Side-chain substitutions in a nanobody against a HicB-like antitoxin

The target is a HicB-like antitoxin of toxin-antitoxin system domain-containing protein from Bacillales, possibly a single domain of it.

Target sequence: MKYPAIFTYADDGISVEFPDLPGALTCGDTDEEALHMAKDCLALHLYGMETDGDDIPQPTDAMDIVVGADQKIVVIEVQ

Starting nanobody, numbered sequentially along the chain: QVQLQESGGGLVQAGGSLRLSCAASGNSVFRYYGGWYRQAPGKEREFVAAIVLKNRTYYADSVKGRFTISRDNAKNTVYLQMNSLKPEDTAVYYCASYYGRYWGQGTQVTVSS

All structures and effects described here come from computational prediction, and none has been measured.

The first variant carries L53→P in the binder's CDR2, and its predicted binding is reduced. L53 lies against the target's D12, G13, S15 and C27, whereas with proline the complex cannot be placed reliably. Proline restricts the backbone and lacks an amide hydrogen, so it may distort the loop. The starting design remains the running best.

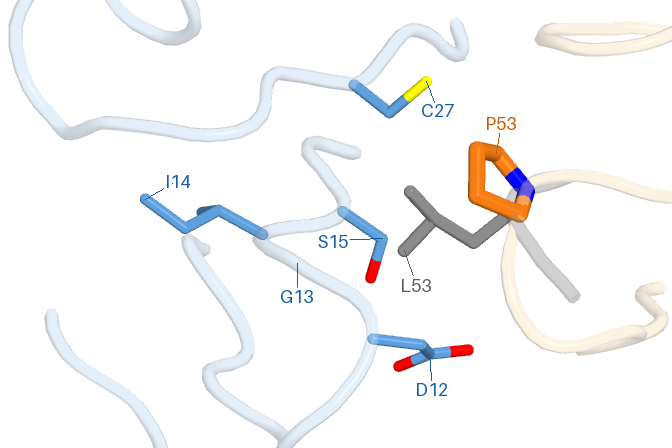
L53→P laid onto the earlier pose near target D12, G13, I14, S15 and C27, with the old side chain gray, the new one orange and target residues blue. The close-ups each come from a single predicted structure, whose polar contacts are dashed; the description keeps to bonds found in a majority of the models.

With N55→H, also in CDR2, predicted binding is essentially unchanged. Asparagine and histidine both just graze the target's D12, which probably leaves the side chain little to contribute. A backbone hydrogen bond appears between binder Y99 and target H45 without evident benefit, and the substitution is dropped.

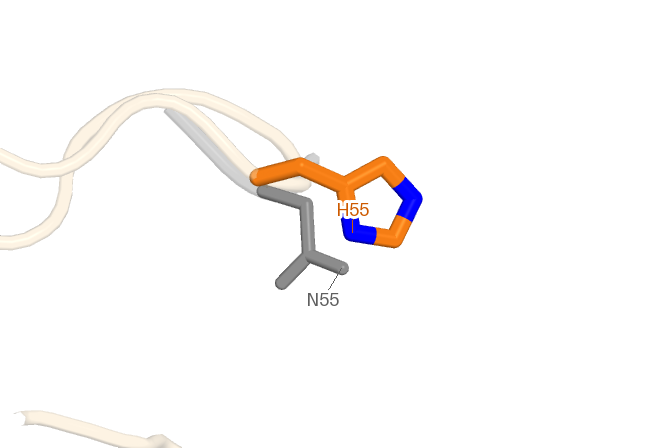
N55→H, with no target residue near enough to draw.

For L53→K + Y98→G, computed binding goes up sharply. In CDR2, K53 exchanges the leucine's packing for a salt bridge to the target's E33. In CDR3, Y98 has no consistent contact, and the glycine only brushes target L44. Elsewhere, binder R45 pairs with target D54, binder E44 no longer sits near that like charge, and binder Y32 meets target M37.

Better charge matching with an acidic surface is a plausible cause, as is the room freed by removing the tyrosine, but neither substitution can be credited alone. Both are carried forward in the new running best.

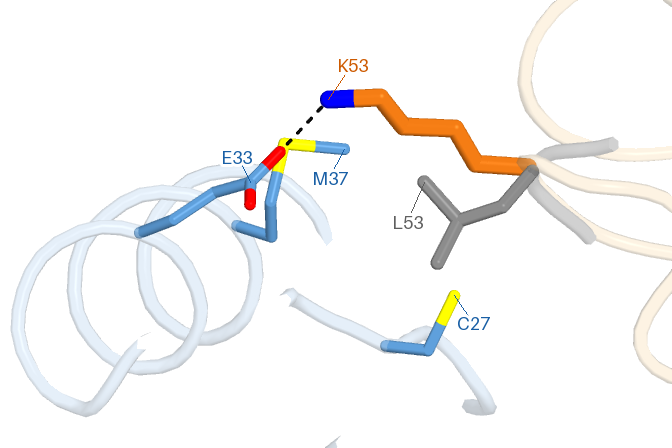
L53→K, with the old binder laid onto the new pose beside target C27, E33 and M37.

R56→M in CDR2 makes the modelled interaction much weaker. The arginine forms a salt bridge with target D12, hydrogen-bonds to that residue's backbone and to S15, and rests on C27. Methionine is also long and flexible, but it has no charge and cannot donate these bonds. That probably explains why it yields no trustworthy binding arrangement. R56 stays.

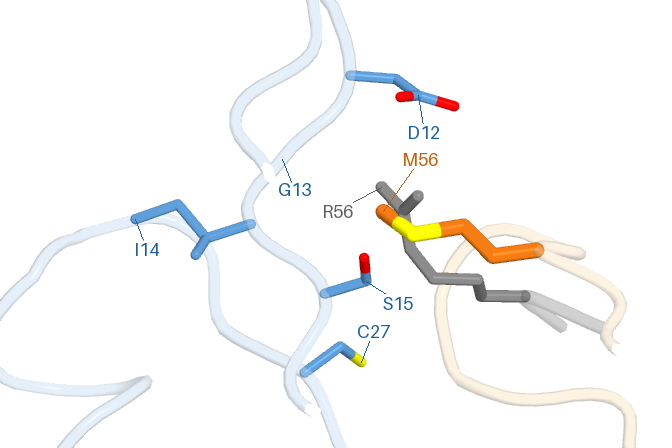
R56→M among target D12, G13, I14, S15 and C27.

The K54→H variant ranks worse than the running best. In CDR2, K54 lies against the target's D29 and forms a salt bridge with it, while histidine offers only a hydrogen bond. A shorter, mostly neutral side chain seems a poorer partner for this carboxylate, and the lysine is retained.

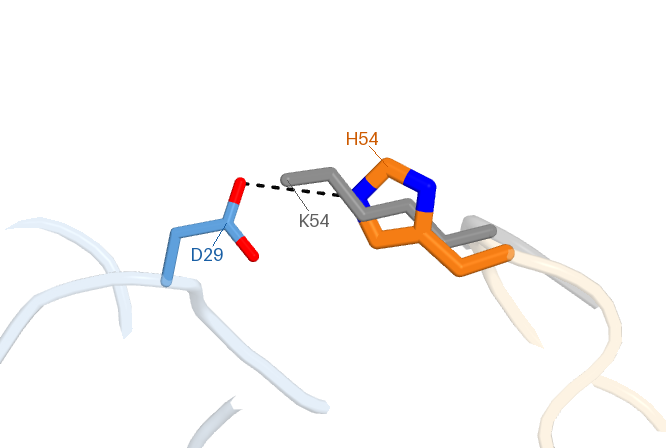
K54→H next to target D29.

V52→I leaves predicted binding about where it was. This CDR2 valine sits on the target's strand residues T26 and C27, and isoleucine also reaches L25. Binder K54 gains a hydrogen bond to the backbone of target D12, but binder Y58 loses contacts with target S15 and T26. The gains and losses may cancel, and valine is kept.

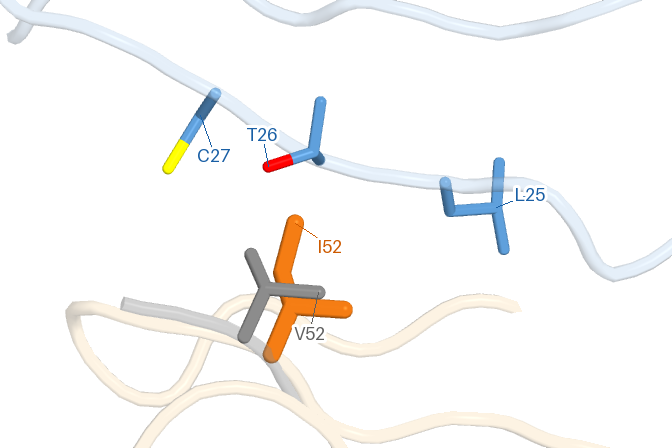
V52→I against target L25, T26 and C27.

With G100→Y in CDR3, the nanobody is predicted to bind more tightly. Glycine makes only glancing contact with the target's helical residues L44 and G48. Tyrosine spreads across target H45, G48, M49, D52 and D54, and hydrogen-bonds to D54.

Target G48 has no side chain, which probably leaves room for a ring to lie against the helix with its hydroxyl at the acidic edge. Although binder Y99 loses its contacts with target T26, this variant becomes the running best.

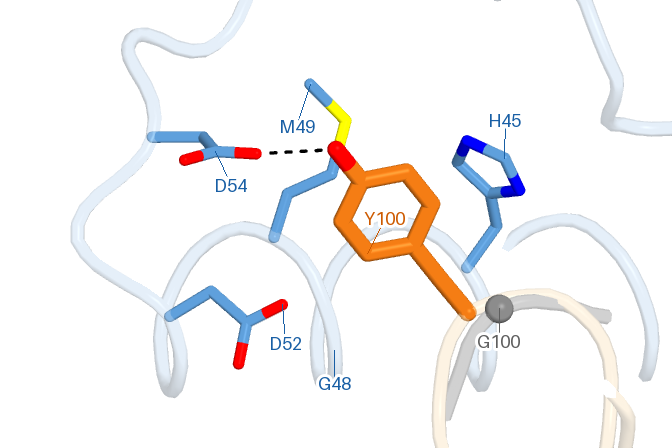
G100→Y beside target H45, G48, M49, D52 and D54.

When that position is changed again, by Y100→K, computed binding goes down. Lysine still touches target H45, G48 and M49, and replaces the hydrogen bond to D54 with a salt bridge. However, binder R45 loses its own bridge to that aspartate. The new charge may merely displace an existing partner while covering the helix less well than a ring. Y100 stays.

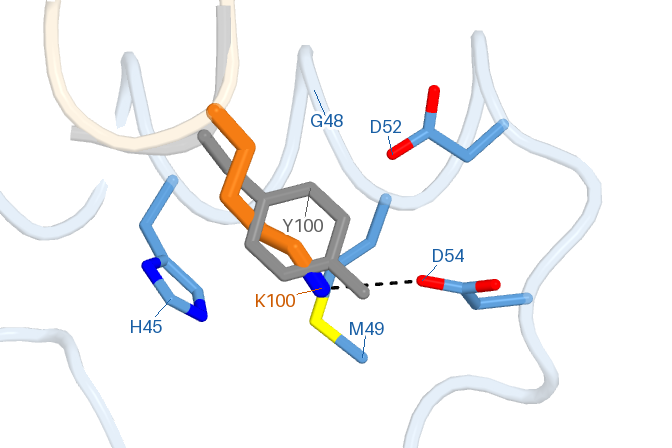
Y100→K beside target H45, G48, M49, D52 and D54.

K54→R ranks about level with the running best. Arginine preserves the lysine's packing and salt bridge at target D29, and adds a bridge to E33. Since binder K53 already pairs with E33, a second partner may add little. Either positive residue appears to serve here, and the lysine remains.

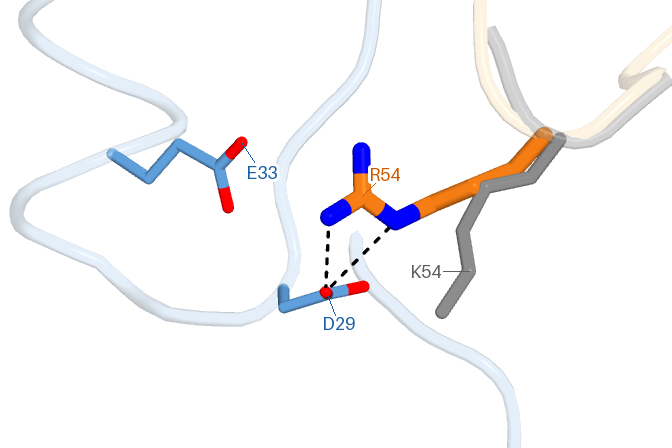
K54→R with target D29 and E33.

The pair K54→H + Y100→L greatly reduces predicted binding. Histidine gives up the charge that pairs with target D29, and leucine lacks the ring and hydroxyl that Y100 presents to the target's helix and D54. The modelled complex is too uncertain for new contacts to be assigned. K54→H is unfavorable alone in an earlier background, but the leucine's share is not isolated. Neither is kept.

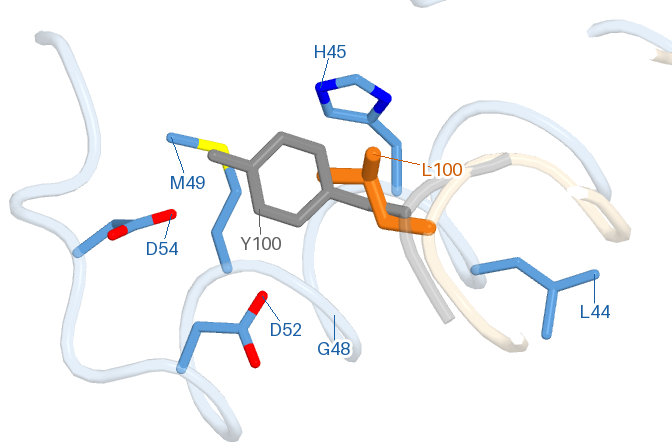
Y100→L near target L44, H45, G48, M49, D52 and D54.

After Y99→L in CDR3, the modelled interaction gets far weaker. The tyrosine nestles against target C41, L44 and H45, whereas leucine makes no lasting contact. The losses extend to CDR2, where binder V52 leaves target T26 and C27, and K54 no longer packs against D29. This suggests that position 99 helps seat the whole nanobody. The tyrosine is retained.

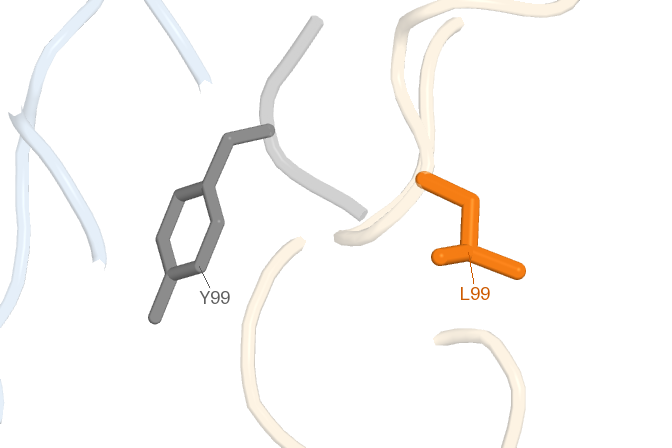
Y99→L, with the old binder laid onto the new pose and no target residue within drawing range.

R56→S + Y100→I ranks much worse. Serine only skims target S15, without the arginine's bonds to D12 and S15. Isoleucine touches target L44 in place of the tyrosine's broad patch. The nanobody shifts, binder R45 loses a salt bridge to target D52, and binder E44 again approaches the like-charged D54. Two separate footholds change together, so the loss cannot be divided between them. Both substitutions are discarded.

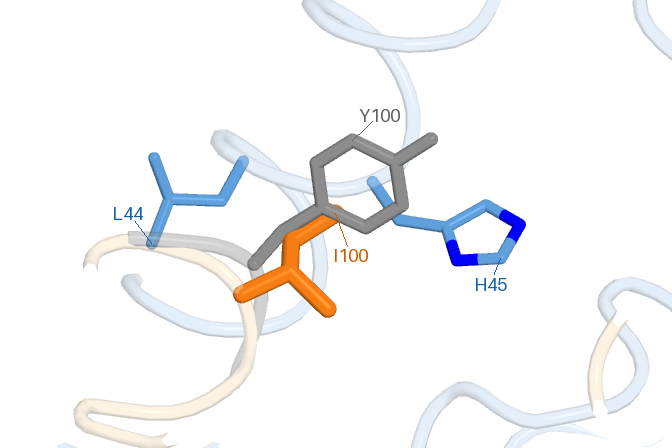
Y100→I, with the old binder laid onto the new pose near target L44 and H45.

With V52→T, computed binding falls steeply. Valine covers target L25, T26 and C27 in the running best, while the threonine variant finds no dependable placement. The two side chains have nearly the same shape, but threonine replaces a methyl group with a hydroxyl. Given that isoleucine is tolerated, the likely problem is a polar group in a spot that favors hydrocarbon. V52 stays.

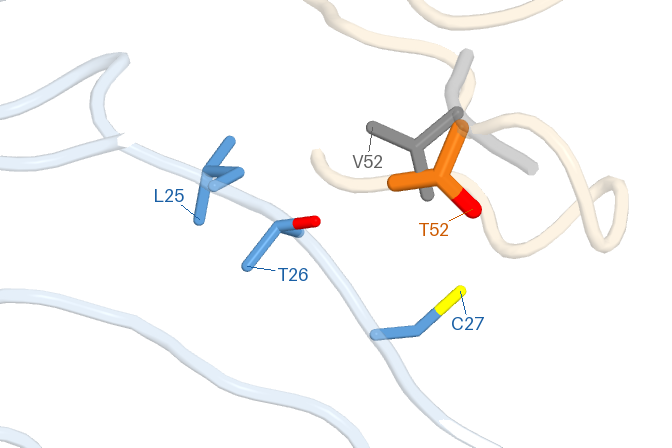
V52→T laid onto the earlier pose at target L25, T26 and C27.

Predicted binding is improved by R101→L in CDR3. The arginine pairs with target D40 in the starting design, but has no persistent contact in the running best. Leucine settles against L44 and Y47 on the target's helix, presumably burying nonpolar surface that the charged side chain leaves unused. This variant takes over as the running best.

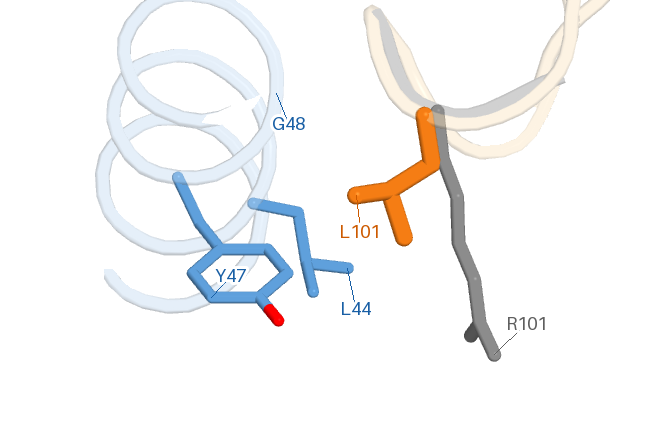
R101→L beside target L44, Y47 and G48.

The Y99→I variant is predicted to bind more weakly. Isoleucine touches the same target residues as tyrosine, C41, L44 and H45, but binder Y32 loses target M37 and binder V52 loses C27. A smaller, nonaromatic side chain may fill the site less well. The contacts do not explain why isoleucine holds on where leucine, in an earlier background, does not. Y99 is kept.

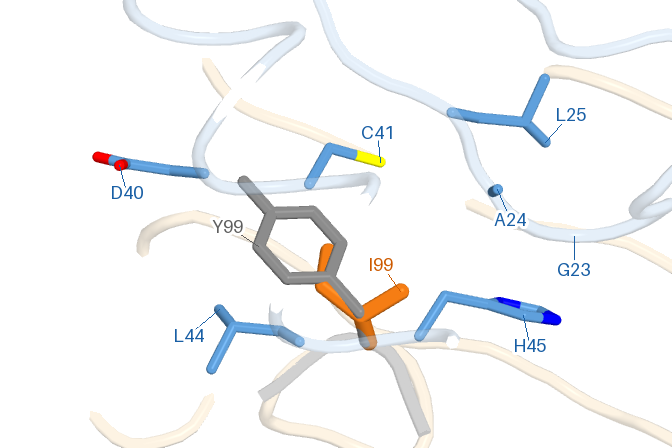
Y99→I amid target G23, A24, L25, D40, C41, L44 and H45.

N55→D makes no appreciable difference to computed binding. Neither side chain stays in contact with the target, so the added negative charge is probably too far from its acidic residues to matter. This agrees with the neutral result for histidine here, and the running best is unchanged.

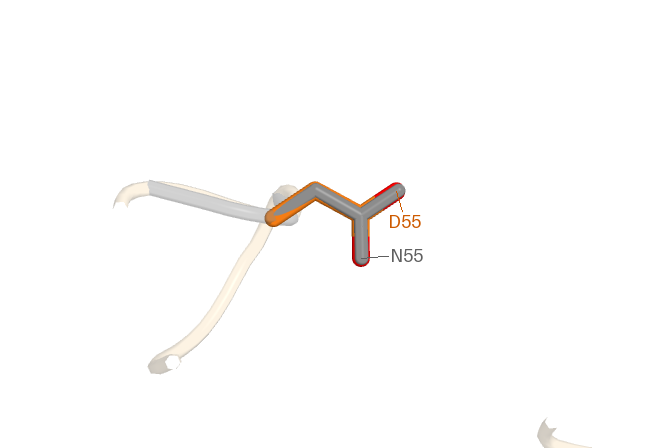
N55→D, with no target residue close enough to show.

Y99→R makes the modelled interaction much weaker. The tyrosine's packing on target C41, L44 and H45 gives way to a complex with no credible arrangement. Although target D40 is nearby, this largely nonpolar site probably accommodates a ring more readily than a charged group that needs water or bonding partners. The substitution is not adopted.

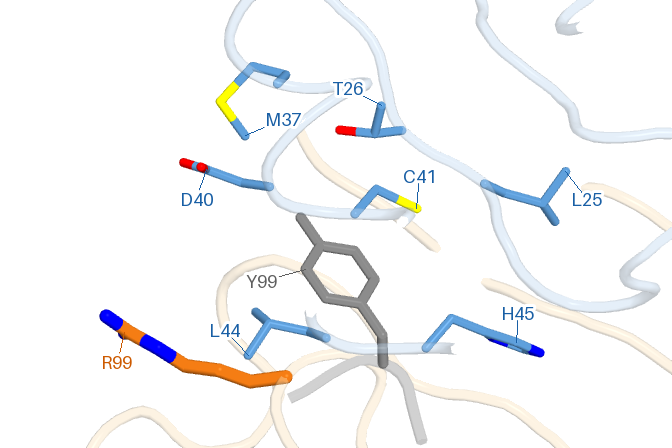
Y99→R amid target L25, T26, M37, D40, C41, L44 and H45.

For Y100→W, predicted binding drops a long way. Tryptophan packs against and hydrogen-bonds to target H45, but gives up the tyrosine's contacts with G48, M49 and D54. Binder Y33 also loses its packing on target G23, and R56 its bond to the backbone of D12. New bonds from binder Y58 and Y99 evidently do not compensate. The larger ring system seems to fit poorly, so Y100 remains.

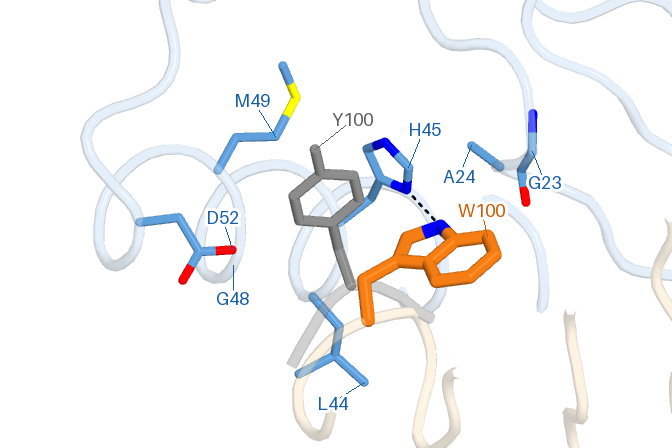
Y100→W near target G23, A24, L44, H45, G48, M49 and D52.

The best design overall carries L53→K + Y98→G + G100→Y + R101→L. It ranks far better than the starting nanobody, and its interface is predicted with confidence.

Final sequence: QVQLQESGGGLVQAGGSLRLSCAASGNSVFRYYGGWYRQAPGKEREFVAAIVKKNRTYYADSVKGRFTISRDNAKNTVYLQMNSLKPEDTAVYYCASGYYLYWGQGTQVTVSS

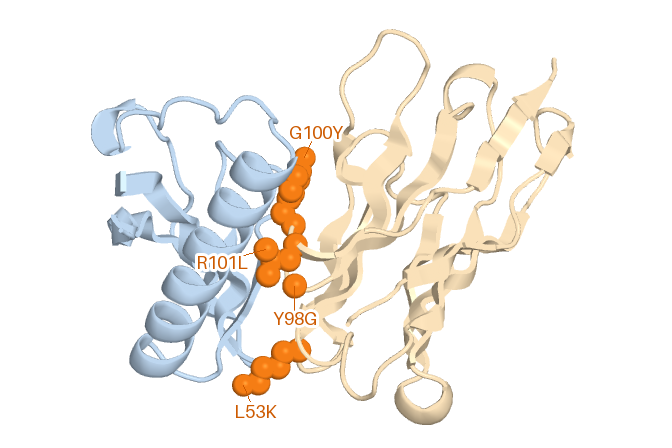
The whole final complex, with the target pale blue, the binder pale orange and side chains that differ from the start as orange spheres.

Against this target, the predictions favor well-fitted nonpolar contacts bordered by positive charges. On the helix from target C41 to M49, CDR3 does best with tyrosine at 99, tyrosine at 100 reaching target D54, and leucine at 101 on target L44 and Y47. On the strand at target L25 to C27, binder position 52 suits valine or isoleucine.

The acidic residues are met by binder R56 at target D12, lysine or arginine at 54 opposite D29, and K53 at E33, although the benefit of K53 is seen only together with G98. Binder Y32, Y33, Y37, F47, Y58 and W103, along with R45 at target D52 and D54, complete the modelled interface but are not varied. Position 55 tolerates both replacements tried.

The predictions argue against proline at binder position 53, a polar side chain at 52, and loss of the positive charge at 54 or 56. They also disfavor leucine, isoleucine or arginine at 99 and lysine or tryptophan at 100. Extra bulk appears useful only where it fits, and a further salt bridge offers no predicted gain where the target's carboxylate already has a partner.